# Side-chain changes in a minibinder against a Vibrio iron-binding protein

The target was the iron-binding protein of a ferric iron ABC transporter from Vibrio.

Target sequence: MCFNEAVAKQLDLPKPTSWEDLTNPVYQGHIAMPNPASSGTGYMQVSAWLQNMGEDKGWDYMADLHKNIAHYTHSGSKPCVQAGMGEVAIGISMASRGAKLKTQGAPLAVITPEGIGWESEAVG

Starting binder sequence: MSEEDREFEREVEEYLRELADRGEVTFSESWRAVKRKFGLRSRRQRQIAIRVVAEFLIEELNRQ

Co-folded model of the target and the binder:
Amino acid sequence: MCFNEAVAKQLDLPKPTSWEDLTNPVYQGHIAMPNPASSGTGYMQVSAWLQNMGEDKGWDYMADLHKNIAHYTHSGSKPCVQAGMGEVAIGISMASRGAKLKTQGAPLAVITPEGIGWESEAVG
Amino acid sequence: MSEEDREFEREVEEYLRELADRGEVTFSESWRAVKRKFGLRSRRQRQIAIRVVAEFLIEELNRQ
């Protein structure tokens, strides 16, 4: 995930250390995510949560996370771009996207909580 | 996406609406019901079902 430290400071948002931290109500309206129905990145993120948390907990997690989502994006790259621009504090994305934007000067911290790092089902 | 895949997508979506019409169920319960109904024997069917359930989750929660 991409975390804009400048926006987070202004909004008094804690730096998340896990996926589960994103369900804290303090993040309400501050998270952007790729829509899993229309985005391959969104699908891969959902698939990773289902694999790592188990399917029952993964779906429940997504329902809780939804309460904090400002919007779902059609493009997998948009959430990190929006976080870099300060439109949201957090952009859910693949780690490689955040790393690229950070090297281009965006005020982002790239956070990769344990159990997520790539296409997700490779560990098997 | 093949015609077979789109028909499968519509069948899953229709079944989810059916479950919702009968009463409130959690999304994990809906997922278990979809797996039982359709088997999800292939990786492709499983991928389609995940996308449809996720879309349904977003739409249903937005009504609240």
């Amino acid at each position: 995930m991409c975390f804009n430290e400048a926006v987070a400071k202004q909004l008094d948002l804690p730096k998340p250390t896990s996926w589960e931290d994103l369900t804290n109500p303090v993040y309400q309206g501050h998270i952007a995510m790729p829509n899993p129905a229309s985005s391959g990145t969104g699908y891969m993120q959902v698939s990773a949560w289902l694999q790592n948390m188990g399917e029952d907990k993964g779906w429940d997690y997504m329902a809780d996370l939804h309460k904090n989502i400002a919007h779902y994006t059609h493009s997998g790259s948009k959430p990190c771009v929006q976080a870099g621009m300060g439109e949201v504090a957090i952009g859910i994305s693949m780690a490689s996207r955040g790393a690229k934007l950070k090297t281009q000067g965006a005020p982002l911290a790239v956070i990769t909580p344990e159990g997520i790092g790539w296409e997700s089902e490779a560990v098997g | 996406m093949s015609e077979e895949d789109r028909e499968f997508e519509r069948e899953v979506e229709e079944y989810l609406r059916e479950l919702a019409d009968r009463g409130e169920v959690t999304f994990s319960e809906s997922w278990r019901a979809v797996k039982r109904k359709f088997g999800l024997r292939s990786r492709r069917q499983r991928q389609i079902a995940i996308r449809v359930v996720a879309e349904f989750l977003i739409e249903e929660l937005n009504r609240q």

All structures and binding effects here were computed rather than measured, and experiments might show otherwise.

## Binder contacts around target Y43 and W59

Step 1 introduced R46K, R51F, V53T and A54G into binder helix 3. R46 had formed a salt bridge with target E55, R51 had rested on target Y43, and V53 and A54 had met target W59, with A54 also reaching P36. The set was predicted to impair binding severely, leaving the starting design as the running best. No reliable binding mode emerged, though glycine may have loosened the helix and removed a close nonpolar contact.

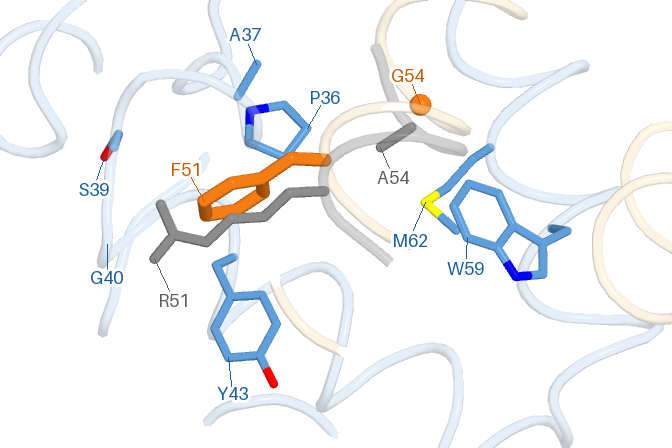
R51F and A54G near target P36, Y43 and W59, with old side chains in gray, new ones in orange and target residues in blue. These views use one predicted model apiece and draw its polar contacts as dashes; the text counts only contacts that most of the models share.

Step 2 combined S28N, R32E, Q47V and L61I. In binder helix 2, S28 had touched target D56 and R32 had paired with its charge; in helix 3, Q47 had met target Y43, and L61 target A63 and H66. These changes were predicted to be highly damaging. The binder could not be placed with confidence. Replacing an attraction to D56 with a like charge was one plausible cause.

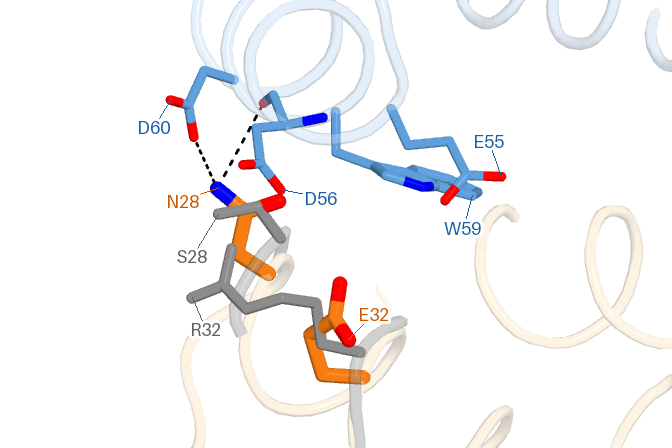
S28N and R32E near target E55, D56, W59 and D60.

In step 3, R46K and A54G were joined by Q47M and I50F. Besides the contacts already described for the other positions, binder I50 had nestled among target Y43, L50 and W59. Binding was predicted to be greatly impaired, and the model settled on no dependable arrangement. Phenylalanine may have crowded that site, but the changes shared with step 1 could equally have been responsible.

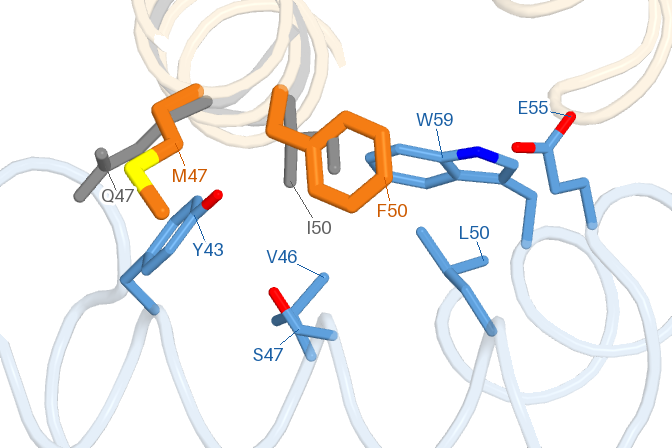
I50F and Q47M near target Y43, L50 and W59.

## The C-terminal half of binder helix 3

Step 4 made R46L, Q47E, L57K and I58W. Binder R46 and Q47 had engaged target E55 and Y43, respectively, while L57 had lain against target M62 and A63, and I58 against P36 and Y72. The combination was predicted to be very damaging. Binder W58 reached target P36, V46, M62 and Y72, hydrogen-bonding to the last, but K57 found no stable partner, L46 and E47 only grazed theirs, and I50 left target W59. Losing a salt bridge and putting a charge beside a nonpolar patch probably outweighed the tryptophan's gains.

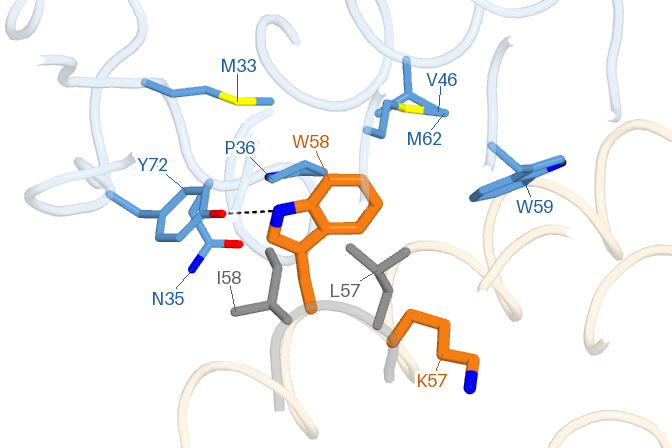
I58W and L57K near target P36, V46, M62 and Y72.

R51E, E55L, I58V and N62H followed in step 5. Binder R51, E55 and I58 had touched target Y43, A37 and the P36/Y72 pair, respectively, and N62 had hydrogen-bonded to target H66. The changes were predicted to impair binding. Binder E51, L55 and V58 kept the same partners, but H62 no longer held target H66 and L61 slipped off target A63, suggesting a looser grip at the end of the helix.

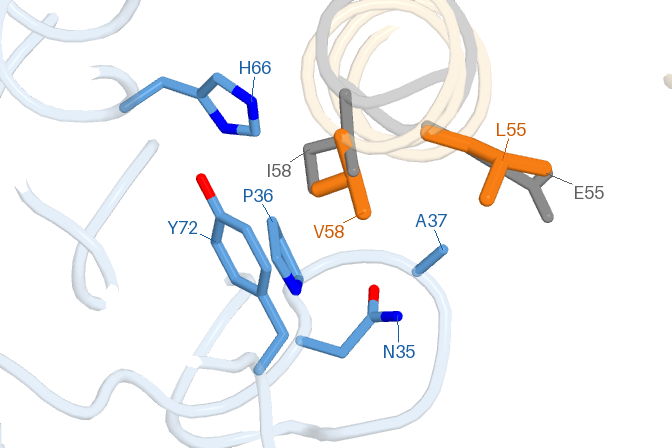
I58V and E55L near target P36, A37 and Y72.

Step 6 tested W31F, A54N, L57V and I58A. Binder W31 had hydrogen-bonded to target E55 and leaned on W59, while A54, L57 and I58 had covered target P36, W59, M62, A63 and Y72. A large impairment of binding was predicted, with no trustworthy complex. Smaller side chains, a missing indole hydrogen bond and a polar group in nonpolar surroundings could all have contributed.

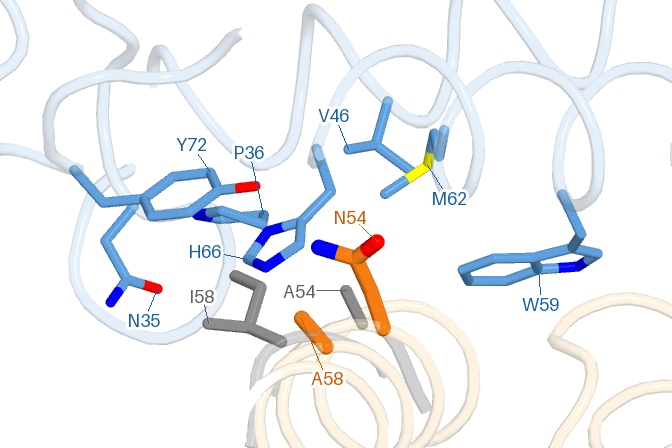
A54N and I58A near target P36, W59, M62 and Y72, with the variant laid onto the earlier design's pose.

Step 7 brought together F27P, Q47E, E55Q and L57I. Binder F27 had only brushed target W59 and A63; Q47 had touched target Y43, E55 target A37, and L57 target M62 and A63. This set was predicted to improve binding, and all its changes entered the running best. Binder P27 settled against target W59 and A63, I57 added W59 to its partners, and E47 and Q55 kept the earlier contacts. The backbone of binder S28 gained a hydrogen bond to target D60, while A54 and I58 reached target M62. A closer fit around W59 seemed the likely reason, although no single change could be credited.

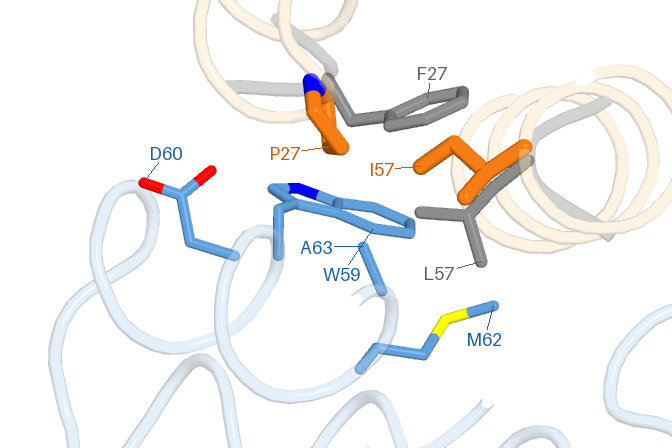
L57I and F27P near target W59, D60, M62 and A63.

## Target Y43 and the acidic residues facing binder helix 2

Step 8 applied S28G, E47R, R51N and L61V to that design. Binder S28 had hydrogen-bonded to target D60, E47 and R51 had touched target Y43, R51 had also bonded to the backbone of target A37, and L61 had met target A63 and H66. The variant was predicted to impair binding sharply and yielded no credible placement. Removing the serine hydroxyl and shortening the arginine may have cost hydrogen bonds on both helices.

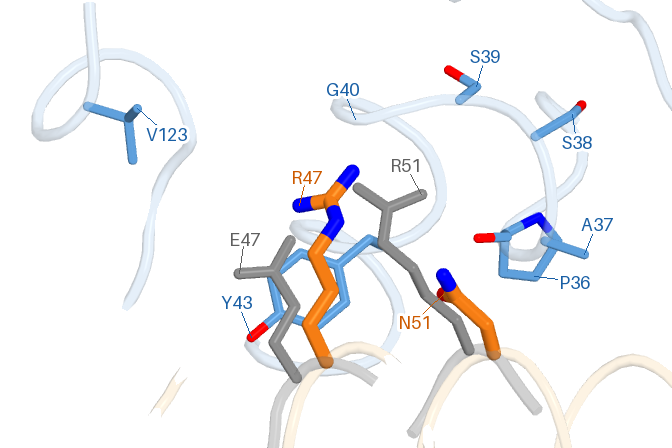
R51N and E47R near target P36, A37 and Y43.

The changes in step 9 were R32E, E47W, I50Q and R51Y. Binder R32 had paired with target D56, and the other residues had clustered around target Y43, with I50 extending to L50 and W59. Together they were predicted to be severely damaging, and the binding mode remained unresolved. As in step 2, charge reversal was a possible cause, here compounded by a polar glutamine at a hydrophobic site.

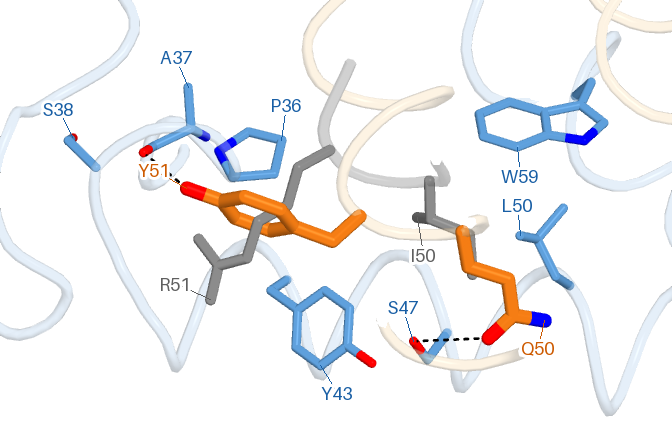
I50Q and R51Y near target A37, Y43, L50 and W59.

Step 10 comprised R32S, R43K, E47F and N62D. Binder R32 had bridged to target D56, R43 had lacked a lasting partner, E47 had touched target Y43, and N62 had bonded to target H66. The prediction was for impaired binding. Binder F47 and D62 preserved their contacts and K43 stayed free, but S32 scarcely reached target D56. The lost salt bridge was the most evident explanation.

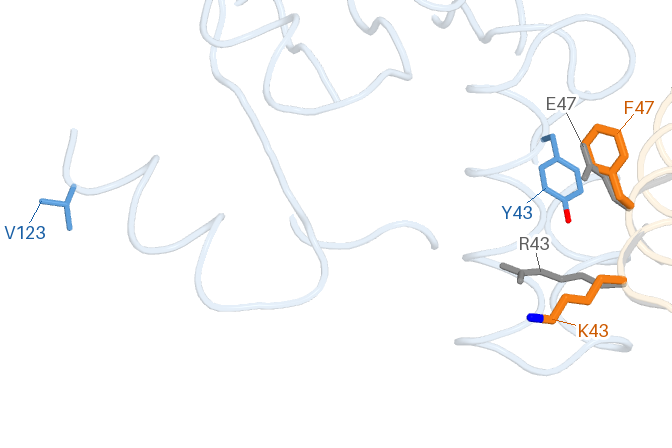
E47F and R43K near target Y43 and V123.

For step 11, the changes were W31D, R43K, R46H and I57L. Binder W31 and R46 had both held target E55, W31 and I57 had touched target W59, and R43 had been unengaged. These were predicted to be strongly damaging. Binder D31 hydrogen-bonded to target W59 but placed a negative charge near target E55. Binder H46 lost that glutamate, L57 lost target W59, and S28 lost its bonds to target D60. Repulsion in place of attraction probably unsettled this edge.

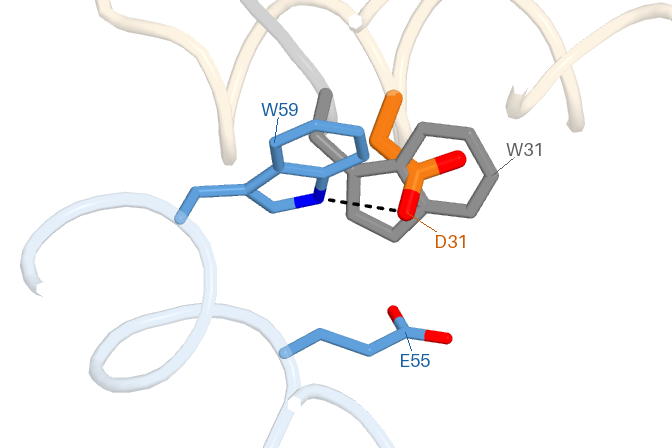
W31D near target E55 and W59.

Step 12 introduced K35Q, R43S, E47G and N62L. Binder K35 had made a salt bridge with target E55, R43 had made no persistent contact, and E47 and N62 had engaged target Y43 and H66, respectively. Binding was predicted to be impaired by a wide margin. Binder Q35 retained a neutral hydrogen bond to target E55, G47 hardly met Y43, and L62 lay against H66 without bonding. Several weakened contacts, and perhaps a more flexible helix, likely added up.

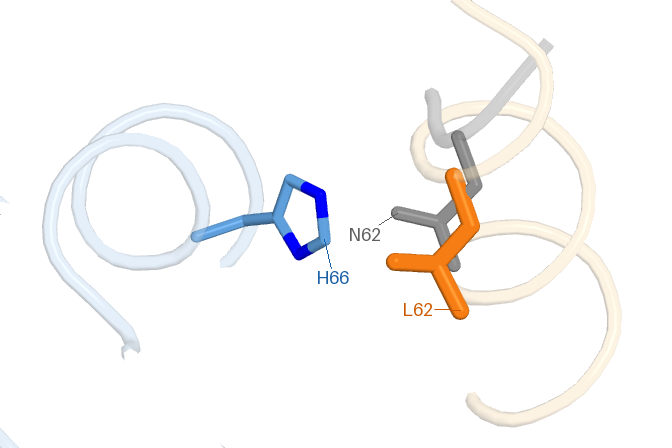
N62L near target H66.

## The target surface from P36 to A63

Step 13 examined P27K, S28K, Q55I and I57Y. Binder P27 and I57 had shared target W59 and A63, S28 had contacted target D56 and D60, and Q55 had touched target A37. The set was predicted to be highly damaging, with no convincing bound orientation. Despite the nearby acidic residues, lysines may have been too long for these close-fitting positions, and tyrosine too bulky.

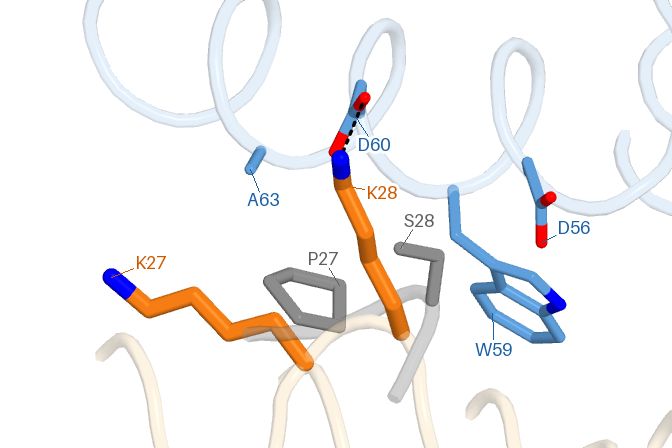
S28K and P27K near target D56, W59, D60 and A63.

Step 14 made E9A and E18D in binder helix 1, T26G in a loop and V53T in helix 3. Only V53 had consistently touched the target, at W59. The changes were predicted to be advantageous and were carried forward as the running best. Binder T53 stayed on target W59, the others remained unengaged, and A54 and I58 lost contact with target M62. The contacts did not explain the gain, which may have arisen from the binder's own fold.

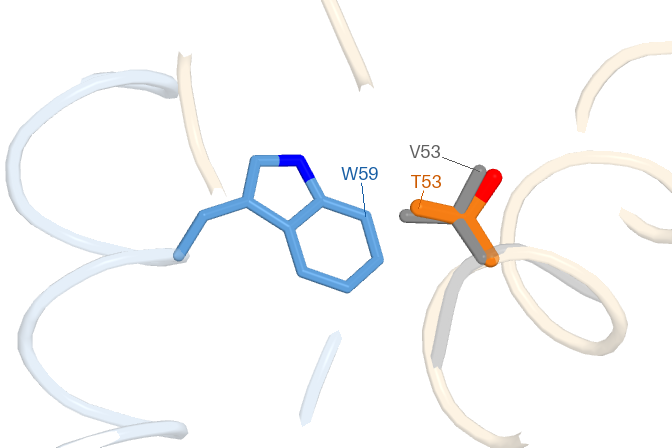
V53T near target W59.

P27F, E47M, R51M and I57Y made up step 15. Binder P27 had rested on target W59 and A63, I57 on W59 and M62, and E47 and R51 on Y43, with R51 also bonding to the target A37 backbone. They were predicted to impair binding substantially. Binder F27 added target M62, both methionines stayed on Y43, and Q55 gained a hydrogen bond to target N35. However, M51 could not supply the backbone bond, Y57 had no stable contact and L61 left target A63. These losses probably dominated.

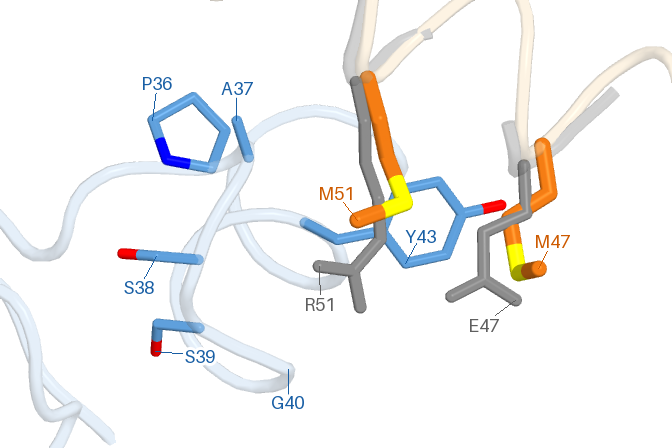
R51M and E47M near target P36, A37 and Y43.

Step 16 combined S2T, E24P, A54F and E60L. Binder A54 had touched target P36 and W59, whereas the others had no regular partners. The combination was predicted to improve binding and became the running best. Binder F54 contacted target M33, P36, V46, W59, M62 and Y72, while T2, P24 and L60 stayed unengaged. Binder R51 moved its backbone bond to target P36, Q55 bonded to target N35, I58 traded target P36 for H66, and I57 left target M62. The ring probably filled a hydrophobic pocket that alanine had left largely empty, though it was not tested alone.

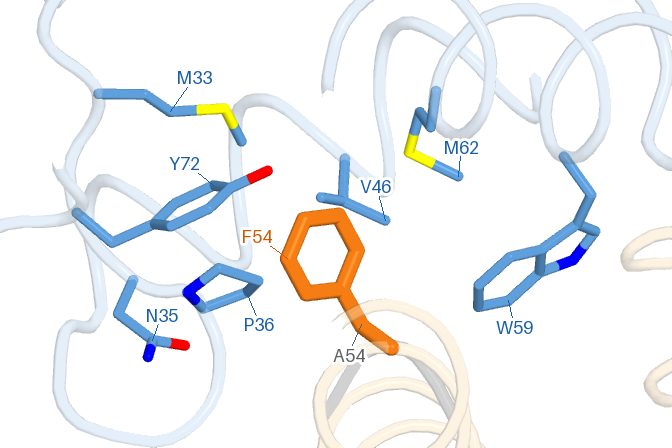
A54F near target M33, P36, V46, W59, M62 and Y72.

In step 17, W31L, T53L, F54Y and N62T were introduced. Binder W31 had held target E55 and W59, T53 had touched W59, F54 had occupied the pocket, and N62 had bonded to target H66. The changes were predicted to be severely damaging, and no reliable complex was obtained. Tyrosine may have forced a hydroxyl into nonpolar surroundings, while leucine could not replace the tryptophan's hydrogen bond.

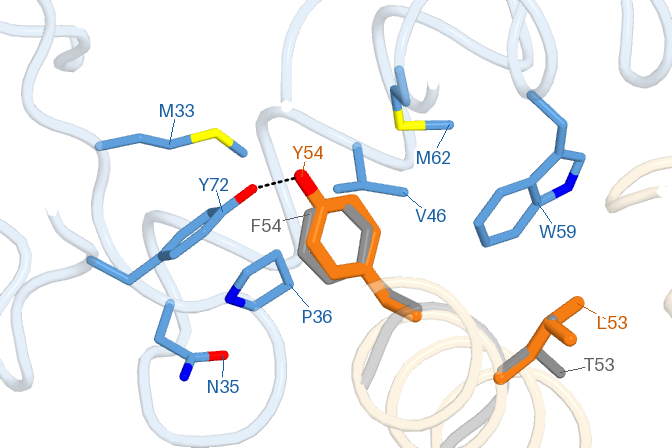
F54Y and T53L near target P36, V46, W59, M62 and Y72.

## The complete interface

The best design overall came from step 16 and also carried the changes of steps 7 and 14. It was predicted to bind far better than the starting design, with a confidently modelled interface.

Final binder sequence: MTEEDREFAREVEEYLRDLADRGPVGPSESWRAVKRKFGLRSRRQREIAIRVTFQFIIELLNRQ

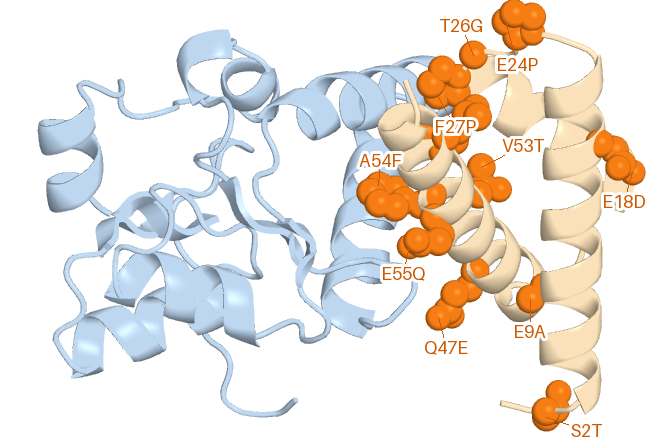
The whole final complex, with the target in pale blue, the binder in pale orange and side chains that differ from the start as orange spheres.

Because changes were always made in groups, the preferences at individual positions remained inferences. The predictions favored a largely hydrophobic core, with binder F54 in the pocket between target P36, W59 and Y72, and P27, W31, I50, T53 and I57 around target W59. Binder I58 and L61 extended this surface toward target H66.

Around the core, they favored positive side chains at binder positions 32, 35 and 46 to pair with target D56 and E55. Hydrogen bonds completed the rim: binder S28 to target D60, W31 to target E55, R51 to the target P36 backbone, Q55 to target N35, and N62 to target H66.

The predictions disfavored sets that put acidic residues at binder positions 31 or 32, removed salt bridges, placed glycine in helix 3, or introduced lysine or tyrosine at position 57. Added bulk appeared useful where a pocket could receive it and the surrounding polar contacts were kept.